How does a protein get a grip on a patch made mostly of loops, where aromatic rings sit among charged and polar groups? The rings invite burial, but every polar group buried with them needs a partner to replace the water it loses. That was the problem posed by our target, a bacterial protein of flavodoxin reductase (ferredoxin-NADPH reductase) family 1, or possibly one domain of it.

Here is the target sequence: MDHVLSTARAQGWPEDRLHYEFFGTVVVKTDQDQSFRVKLASSGRIILVPQEKTVVQALAAAGVEVPTSCEQGVCGTCLTRVLEGEPDHKDFYLTTAEQAANDQFMPCCSRSKSPMLVLDL

The starting binder was this nanobody: QVQLQESGGGLVQPGGSLRLSCAASGDTTGVHAVGWYRQAPGHQRELVAVKAETGRTMYTESVKGRFTISRDNARKMVYLQMNSLKPEDTAVYYCNAFQALYIGGRRYDYYYWGQGTQVTVSS

Numbering runs sequentially along each chain, without an antibody scheme. All structures and binding outcomes here were computed, and none was measured.

At the outset, the binder's CDR2 loop covered target Phe92 and reached Thr96, CDR3 met Tyr93 and Glu98, and CDR1 touched Tyr93 and Thr95. Each variant was built on the best design so far, which I will call the template.

We begin in CDR1 with His32 to Val, which improved predicted target engagement. The histidine had hydrogen-bonded to the backbone of target Tyr93 and rested against Thr95. Valine gave up the bond but packed against both residues, and binder Ala33 gained contact with target Phe92. A compact nonpolar group apparently suited this spot better than a polar ring. Val32 entered the template.

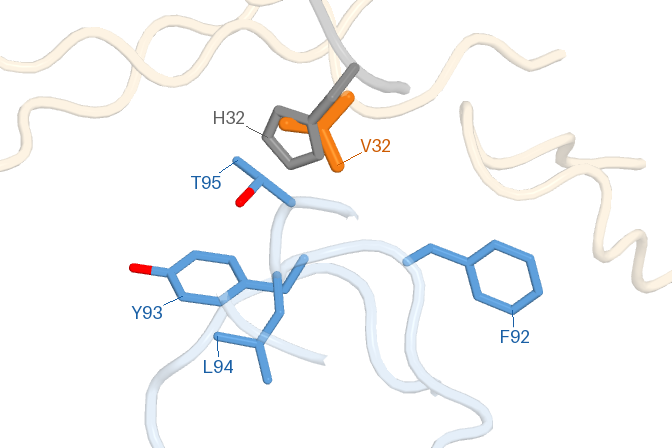
His32 to Val beside target Phe92, Tyr93, Leu94 and Thr95, with the old side chain gray, the new one orange and target residues blue. The close-ups each come from a single predicted structure, whose polar contacts are dashed; the text goes by what most predictions agree on, which may be fewer bonds.

In the Asp109 to Leu variant, in CDR3, predicted recognition was far poorer than in the template. Aspartate had both packed against target Tyr93 and hydrogen-bonded to it. Leucine kept only the packing, and in a shifted pose it reached target Glu15 and Leu18 and formed a backbone hydrogen bond with Trp13. These new contacts evidently did not compensate, which suggested that Tyr93 wanted a polar partner here. Asp109 stayed.

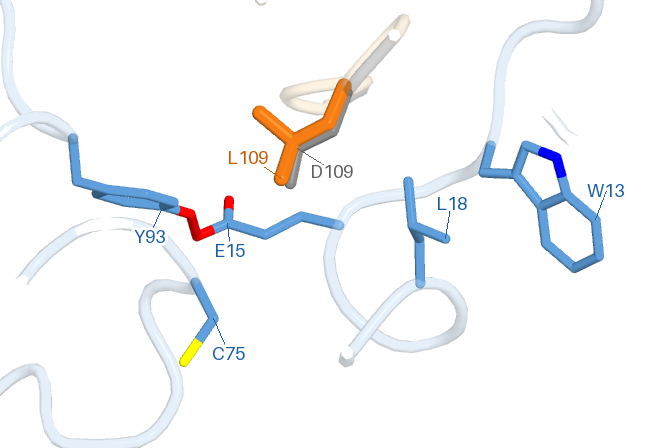
Asp109 to Leu near target Trp13, Glu15, Leu18 and Tyr93, with the old binder laid onto the new pose.

After Arg56 to Asp and Thr57 to Pro, both in CDR2, the computed affinity was far lower. No reliable binding pose emerged. Arg56 had lain against target Lys90 and Phe92 and hydrogen-bonded to the His89 backbone, while Thr57 only grazed Phe92. Aspartate lacks arginine's reach and hydrogen-bond donors, and proline restricts the backbone, so either could have been responsible. Neither was kept.

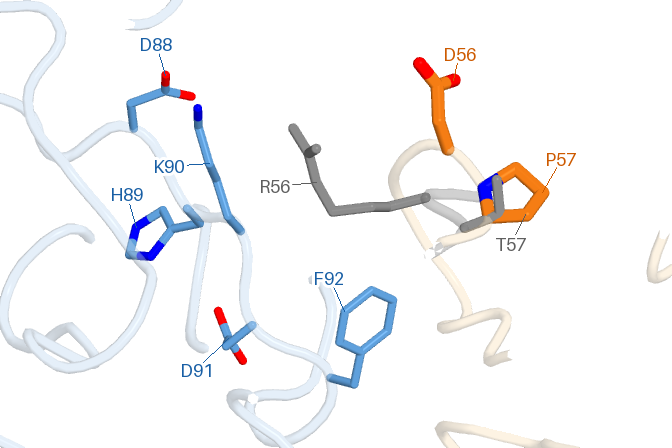
Arg56 to Asp and Thr57 to Pro, laid onto the earlier pose near target His89, Lys90 and Phe92.

After Lys51 to Phe in CDR2 and Phe98 to Tyr in CDR3, the binder was predicted to bind more loosely. Lys51 had just brushed target Phe92, and its replacement found no consistent partner. Binder Tyr98 packed on target Tyr93 as the phenylalanine had, with no new hydrogen bond to repay its hydroxyl. The pose moved and Ala33 left Phe92, but the contacts did not single out either mutation. The template stood.

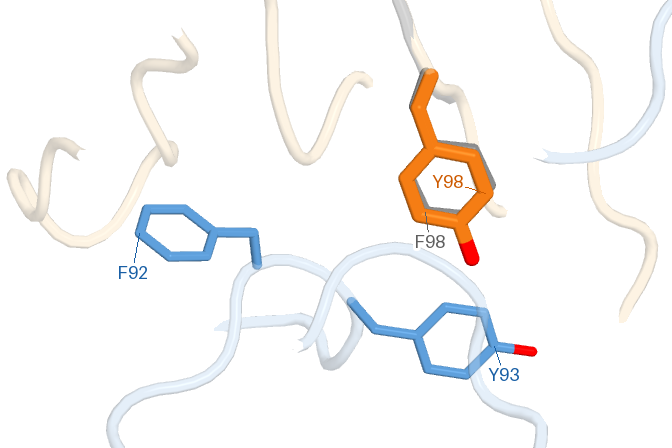
Phe98 to Tyr near target Phe92 and Tyr93, with the old binder laid onto the new pose.

Once Asp109 to Ile was introduced, the modelled binder held the target more loosely. Like leucine, isoleucine packed against target Tyr93 without hydrogen-bonding to it. In the shifted pose, binder Arg107 gained a bond to that tyrosine, while Glu53 lost one to target Thr96. Two hydrocarbon replacements now pointed to the value of a polar group at 109, although the contacts did not explain why leucine cost more. Aspartate was again retained.

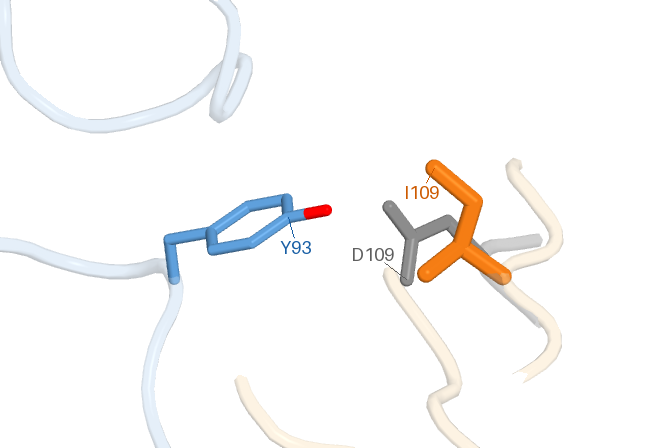
Asp109 to Ile beside target Tyr93.

With Ala52 to Arg and Glu53 to Asp in CDR2, the binder appeared in the model to bind more tightly. Alanine had simply touched target Phe92. Arginine kept that contact, formed a salt bridge with Asp91 and hydrogen-bonded to the backbones of Asp91 and Leu94. Meanwhile, the shorter Asp53 lost glutamate's hydrogen bonds to Thr96, and the pose shifted, taking Val32 off Tyr93 and Ala33 off Phe92. Arginine's long chain and multiple donors offered a plausible explanation, though the mutations were not separated here. Both joined the template.

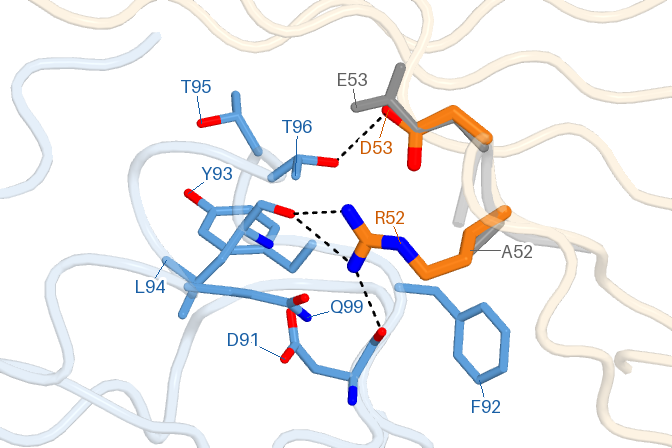
Ala52 to Arg and Glu53 to Asp near target Asp91, Phe92, Leu94 and Thr96, with the old binder laid onto the new pose.

For Met58 to Tyr, also in CDR2, predicted engagement was comparable to the template's. Methionine had packed against target Gln72 and Phe92, whereas tyrosine, in a shifted pose, met only Phe92. Either a flexible chain or a ring seemed able to cover that phenylalanine. With nothing gained, Met58 remained.

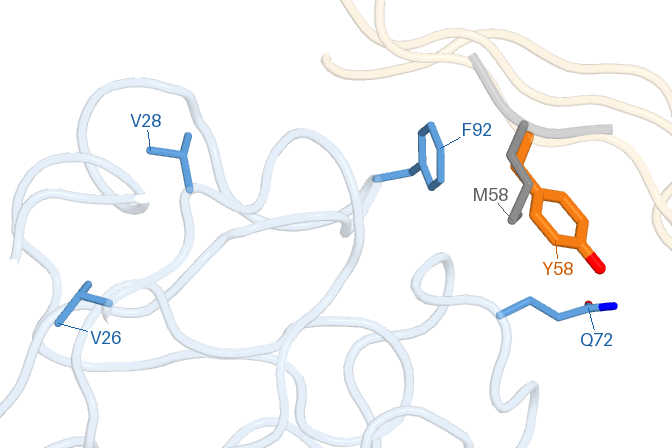
Met58 to Tyr near target Gln72 and Phe92.

In the variant combining Val32 to His with Arg52 to Ala, computed recognition was poorer. These reversions restored the histidine's hydrogen bond to the target Tyr93 backbone but removed arginine's salt bridge and its bonds to Asp91 and Leu94. As the pose moved, binder Leu47 and Met58 also left target Gln72. The result fitted a preference for Val32, Arg52 or both, and the template kept them.

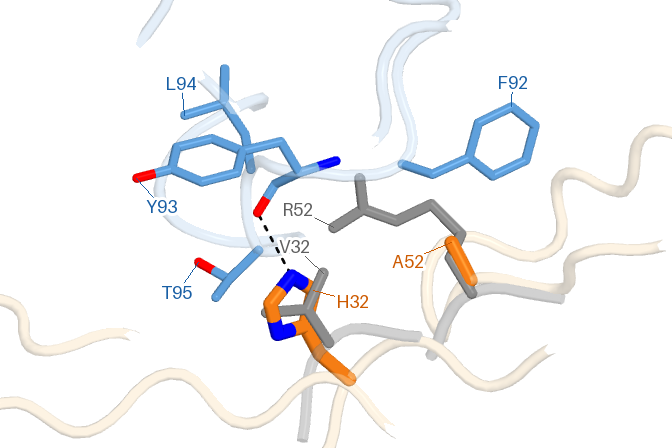
Val32 to His and Arg52 to Ala near target Phe92, Tyr93, Leu94 and Thr95, with the old binder laid onto the new pose.

After Val32 to Arg in CDR1 and Arg106 to Asp in CDR3, the predicted affinity was far lower. The complex could not be modelled with confidence. Valine had sat against target Thr95, where a long, charged chain may have been hard to accommodate. Arg106 had no regular target contact, but reversing its charge could have acted indirectly. Both mutations were dropped.

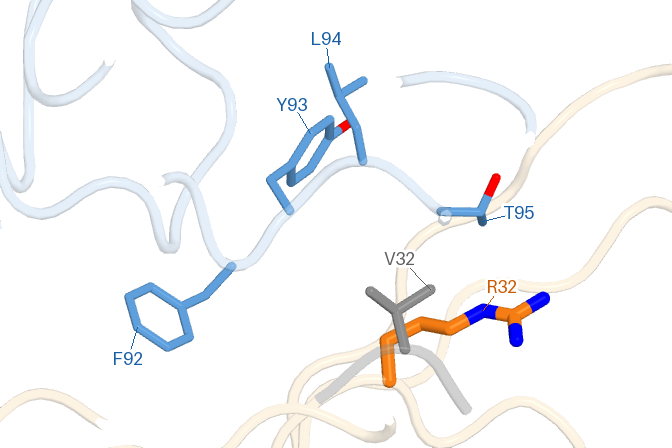
Val32 to Arg beside target Phe92, Tyr93, Leu94 and Thr95.

After Val50 to Arg in CDR2 and Arg107 to Tyr in CDR3, the binder was expected to bind far more loosely. Again there was no trustworthy pose. Val50 had supplied nonpolar packing against target Phe92. Arg107 had lain against Tyr93 and Glu98, hydrogen-bonding to the backbone of the former and forming a salt bridge with the latter. Crowding Phe92 with a charge or losing that bridge could each have done harm. The template was unchanged.

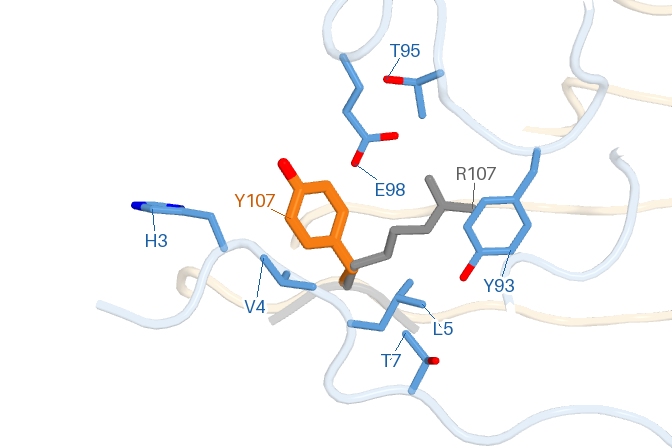
Arg107 to Tyr, laid onto the earlier pose near target Tyr93, Thr95 and Glu98.

Once Arg107 to Pro and Tyr111 to Trp were made in CDR3, predicted binding was far weaker. No convincing pose was found. Proline could not reproduce arginine's bonds to target Tyr93 and Glu98, and the bulkier tryptophan may have disturbed the hydrogen bond that Tyr111 made to the target Val74 backbone. Both variants lacking Arg107 had fared badly, though each carried a second mutation. This pair was also set aside.

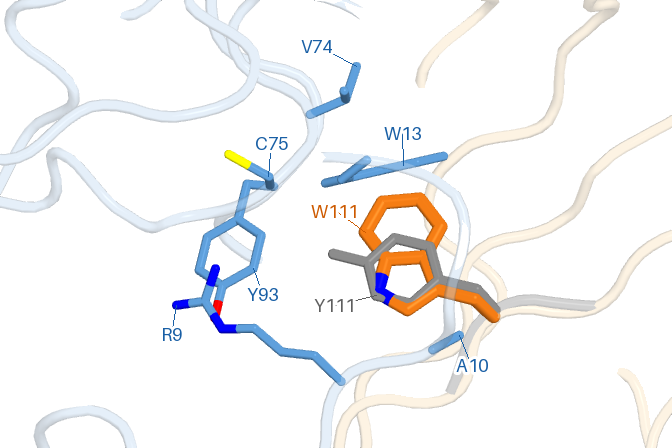
Tyr111 to Trp, laid onto the earlier pose near target Val74, Cys75 and Tyr93.

With Thr54 to Asp in CDR2, the modelled binder appeared to bind about as tightly as the template. Threonine had skimmed target Thr96, and aspartate skimmed Gln99, as befits a position at the rim. The pose shifted and Arg52 lost its salt bridge with target Asp91, suggesting that this bridge alone was not decisive. Thr54 stayed.

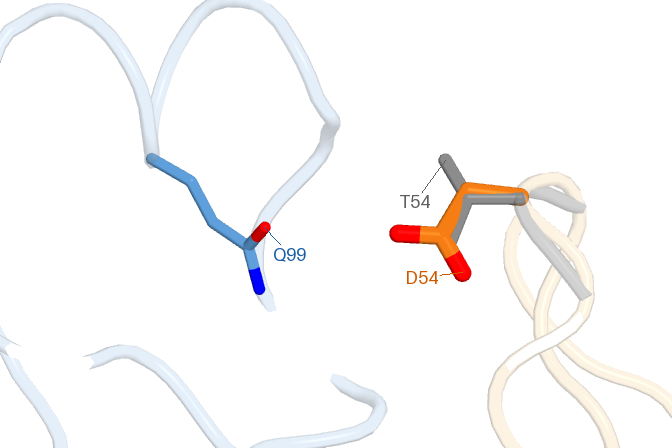
Thr54 to Asp near target Gln99, with the old binder laid onto the new pose.

For Asp109 to Glu together with Tyr111 to Arg in CDR3, computed engagement was improved. Glutamate preserved aspartate's packing and hydrogen bond with target Tyr93, and arginine preserved the bond to the Val74 backbone. In the adjusted pose, Arg107 added a hydrogen bond to the Tyr93 side chain. That bond had also appeared with Leu109 and Ile109, so it could hardly explain the gain by itself. Perhaps it helped to have both partners engage the tyrosine, but neither mutation could be credited alone. Both entered the template.

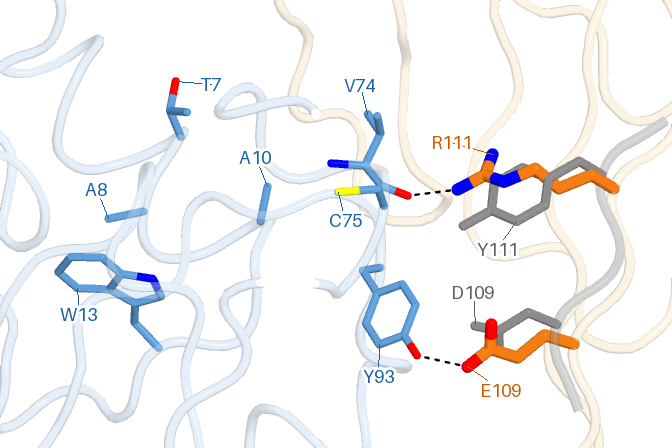
Asp109 to Glu and Tyr111 to Arg near target Val74, Cys75 and Tyr93.

In the Val32 to His and Ala33 to Val variant, predicted recognition was far poorer. The binder took up a different pose. Position 32 exchanged its contact with target Thr95 for packing and a hydrogen bond at Tyr93, while position 33, previously just touching Phe92, met Cys75 and Tyr93. Enlarging two adjacent CDR1 residues may have prevented the original fit. Neither mutation was carried forward.

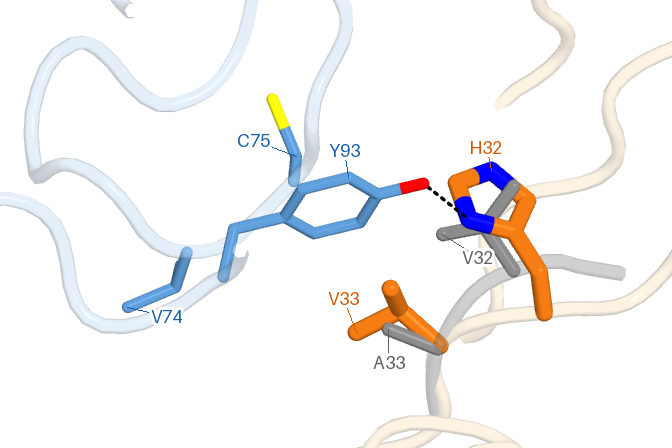
Val32 to His and Ala33 to Val near target Val74, Cys75 and Tyr93, with the old binder laid onto the new pose.

After Val32 to His with Thr54 to Asp, the computed affinity was far lower. Histidine regained its bond to the target Tyr93 backbone, and Asp54 only brushed Thr96 and Gln99. The pose shifted and binder Arg52 and Arg56 found new hydrogen bonds, but the Asp91 salt bridge was lost, Leu47 left Gln72, and Phe98 left Tyr93. Since Asp54 alone had been neutral on an earlier template, suspicion fell on histidine, or on the combination. The template stood.

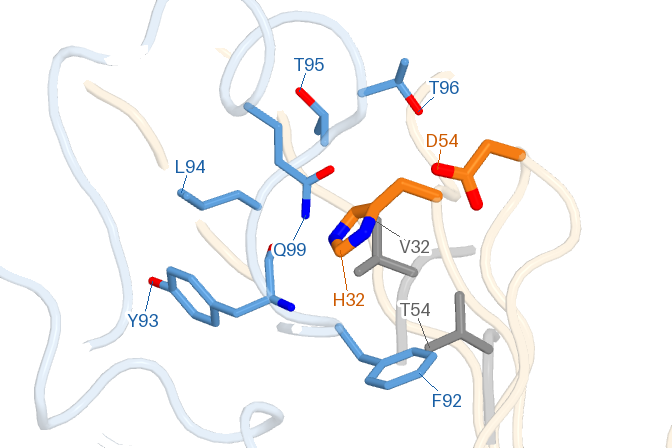
Val32 to His and Thr54 to Asp near target Tyr93, Thr95, Thr96 and Gln99.

The best design overall thus carried His32 to Val, Ala52 to Arg, Glu53 to Asp, Asp109 to Glu and Tyr111 to Arg. It had a confidently modelled interface and was predicted to bind far better than the starting nanobody.

Its sequence was: QVQLQESGGGLVQPGGSLRLSCAASGDTTGVVAVGWYRQAPGHQRELVAVKRDTGRTMYTESVKGRFTISRDNARKMVYLQMNSLKPEDTAVYYCNAFQALYIGGRRYEYRYWGQGTQVTVSS

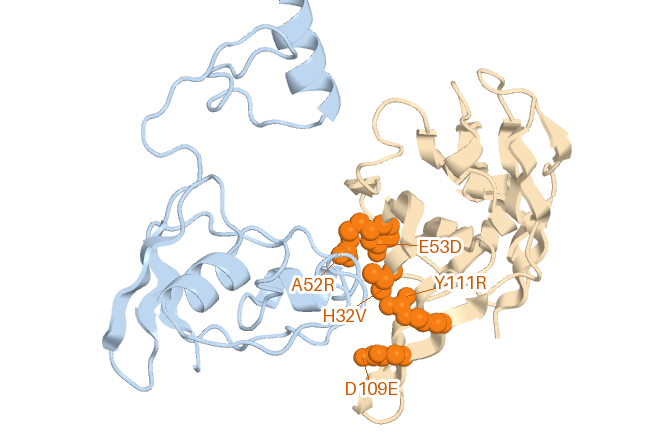
The whole final complex, with the target pale blue, the binder pale orange and the side chains that differ from the start as orange spheres.

So what does this target want? The predictions favored covering its Phe92 and Tyr93 while satisfying the polar groups around them. Against Phe92, that meant nonpolar Val50, methionine or tyrosine at 58, and the long chains of Arg52 and Arg56, with Arg52 also bonding to the target backbone and Asp91. Against Tyr93, it meant Phe98, a carboxylate at 109, and Arg107 reaching across to target Glu98 alongside binder Tyr102. Compact valine suited position 32 beside Thr95, and position 111 hydrogen-bonded to the Val74 backbone as either tyrosine or arginine.

The predictions argued against hydrocarbon side chains at 109 and histidine at 32. Less certainly, because the mutations came in pairs, they argued against replacing Arg56 or Arg107, putting arginine at 32 or 50, enlarging Ala33, or adding proline to these loops. Above all, they favored a well-seated pose around the two aromatic rings over extra contacts gained at its expense.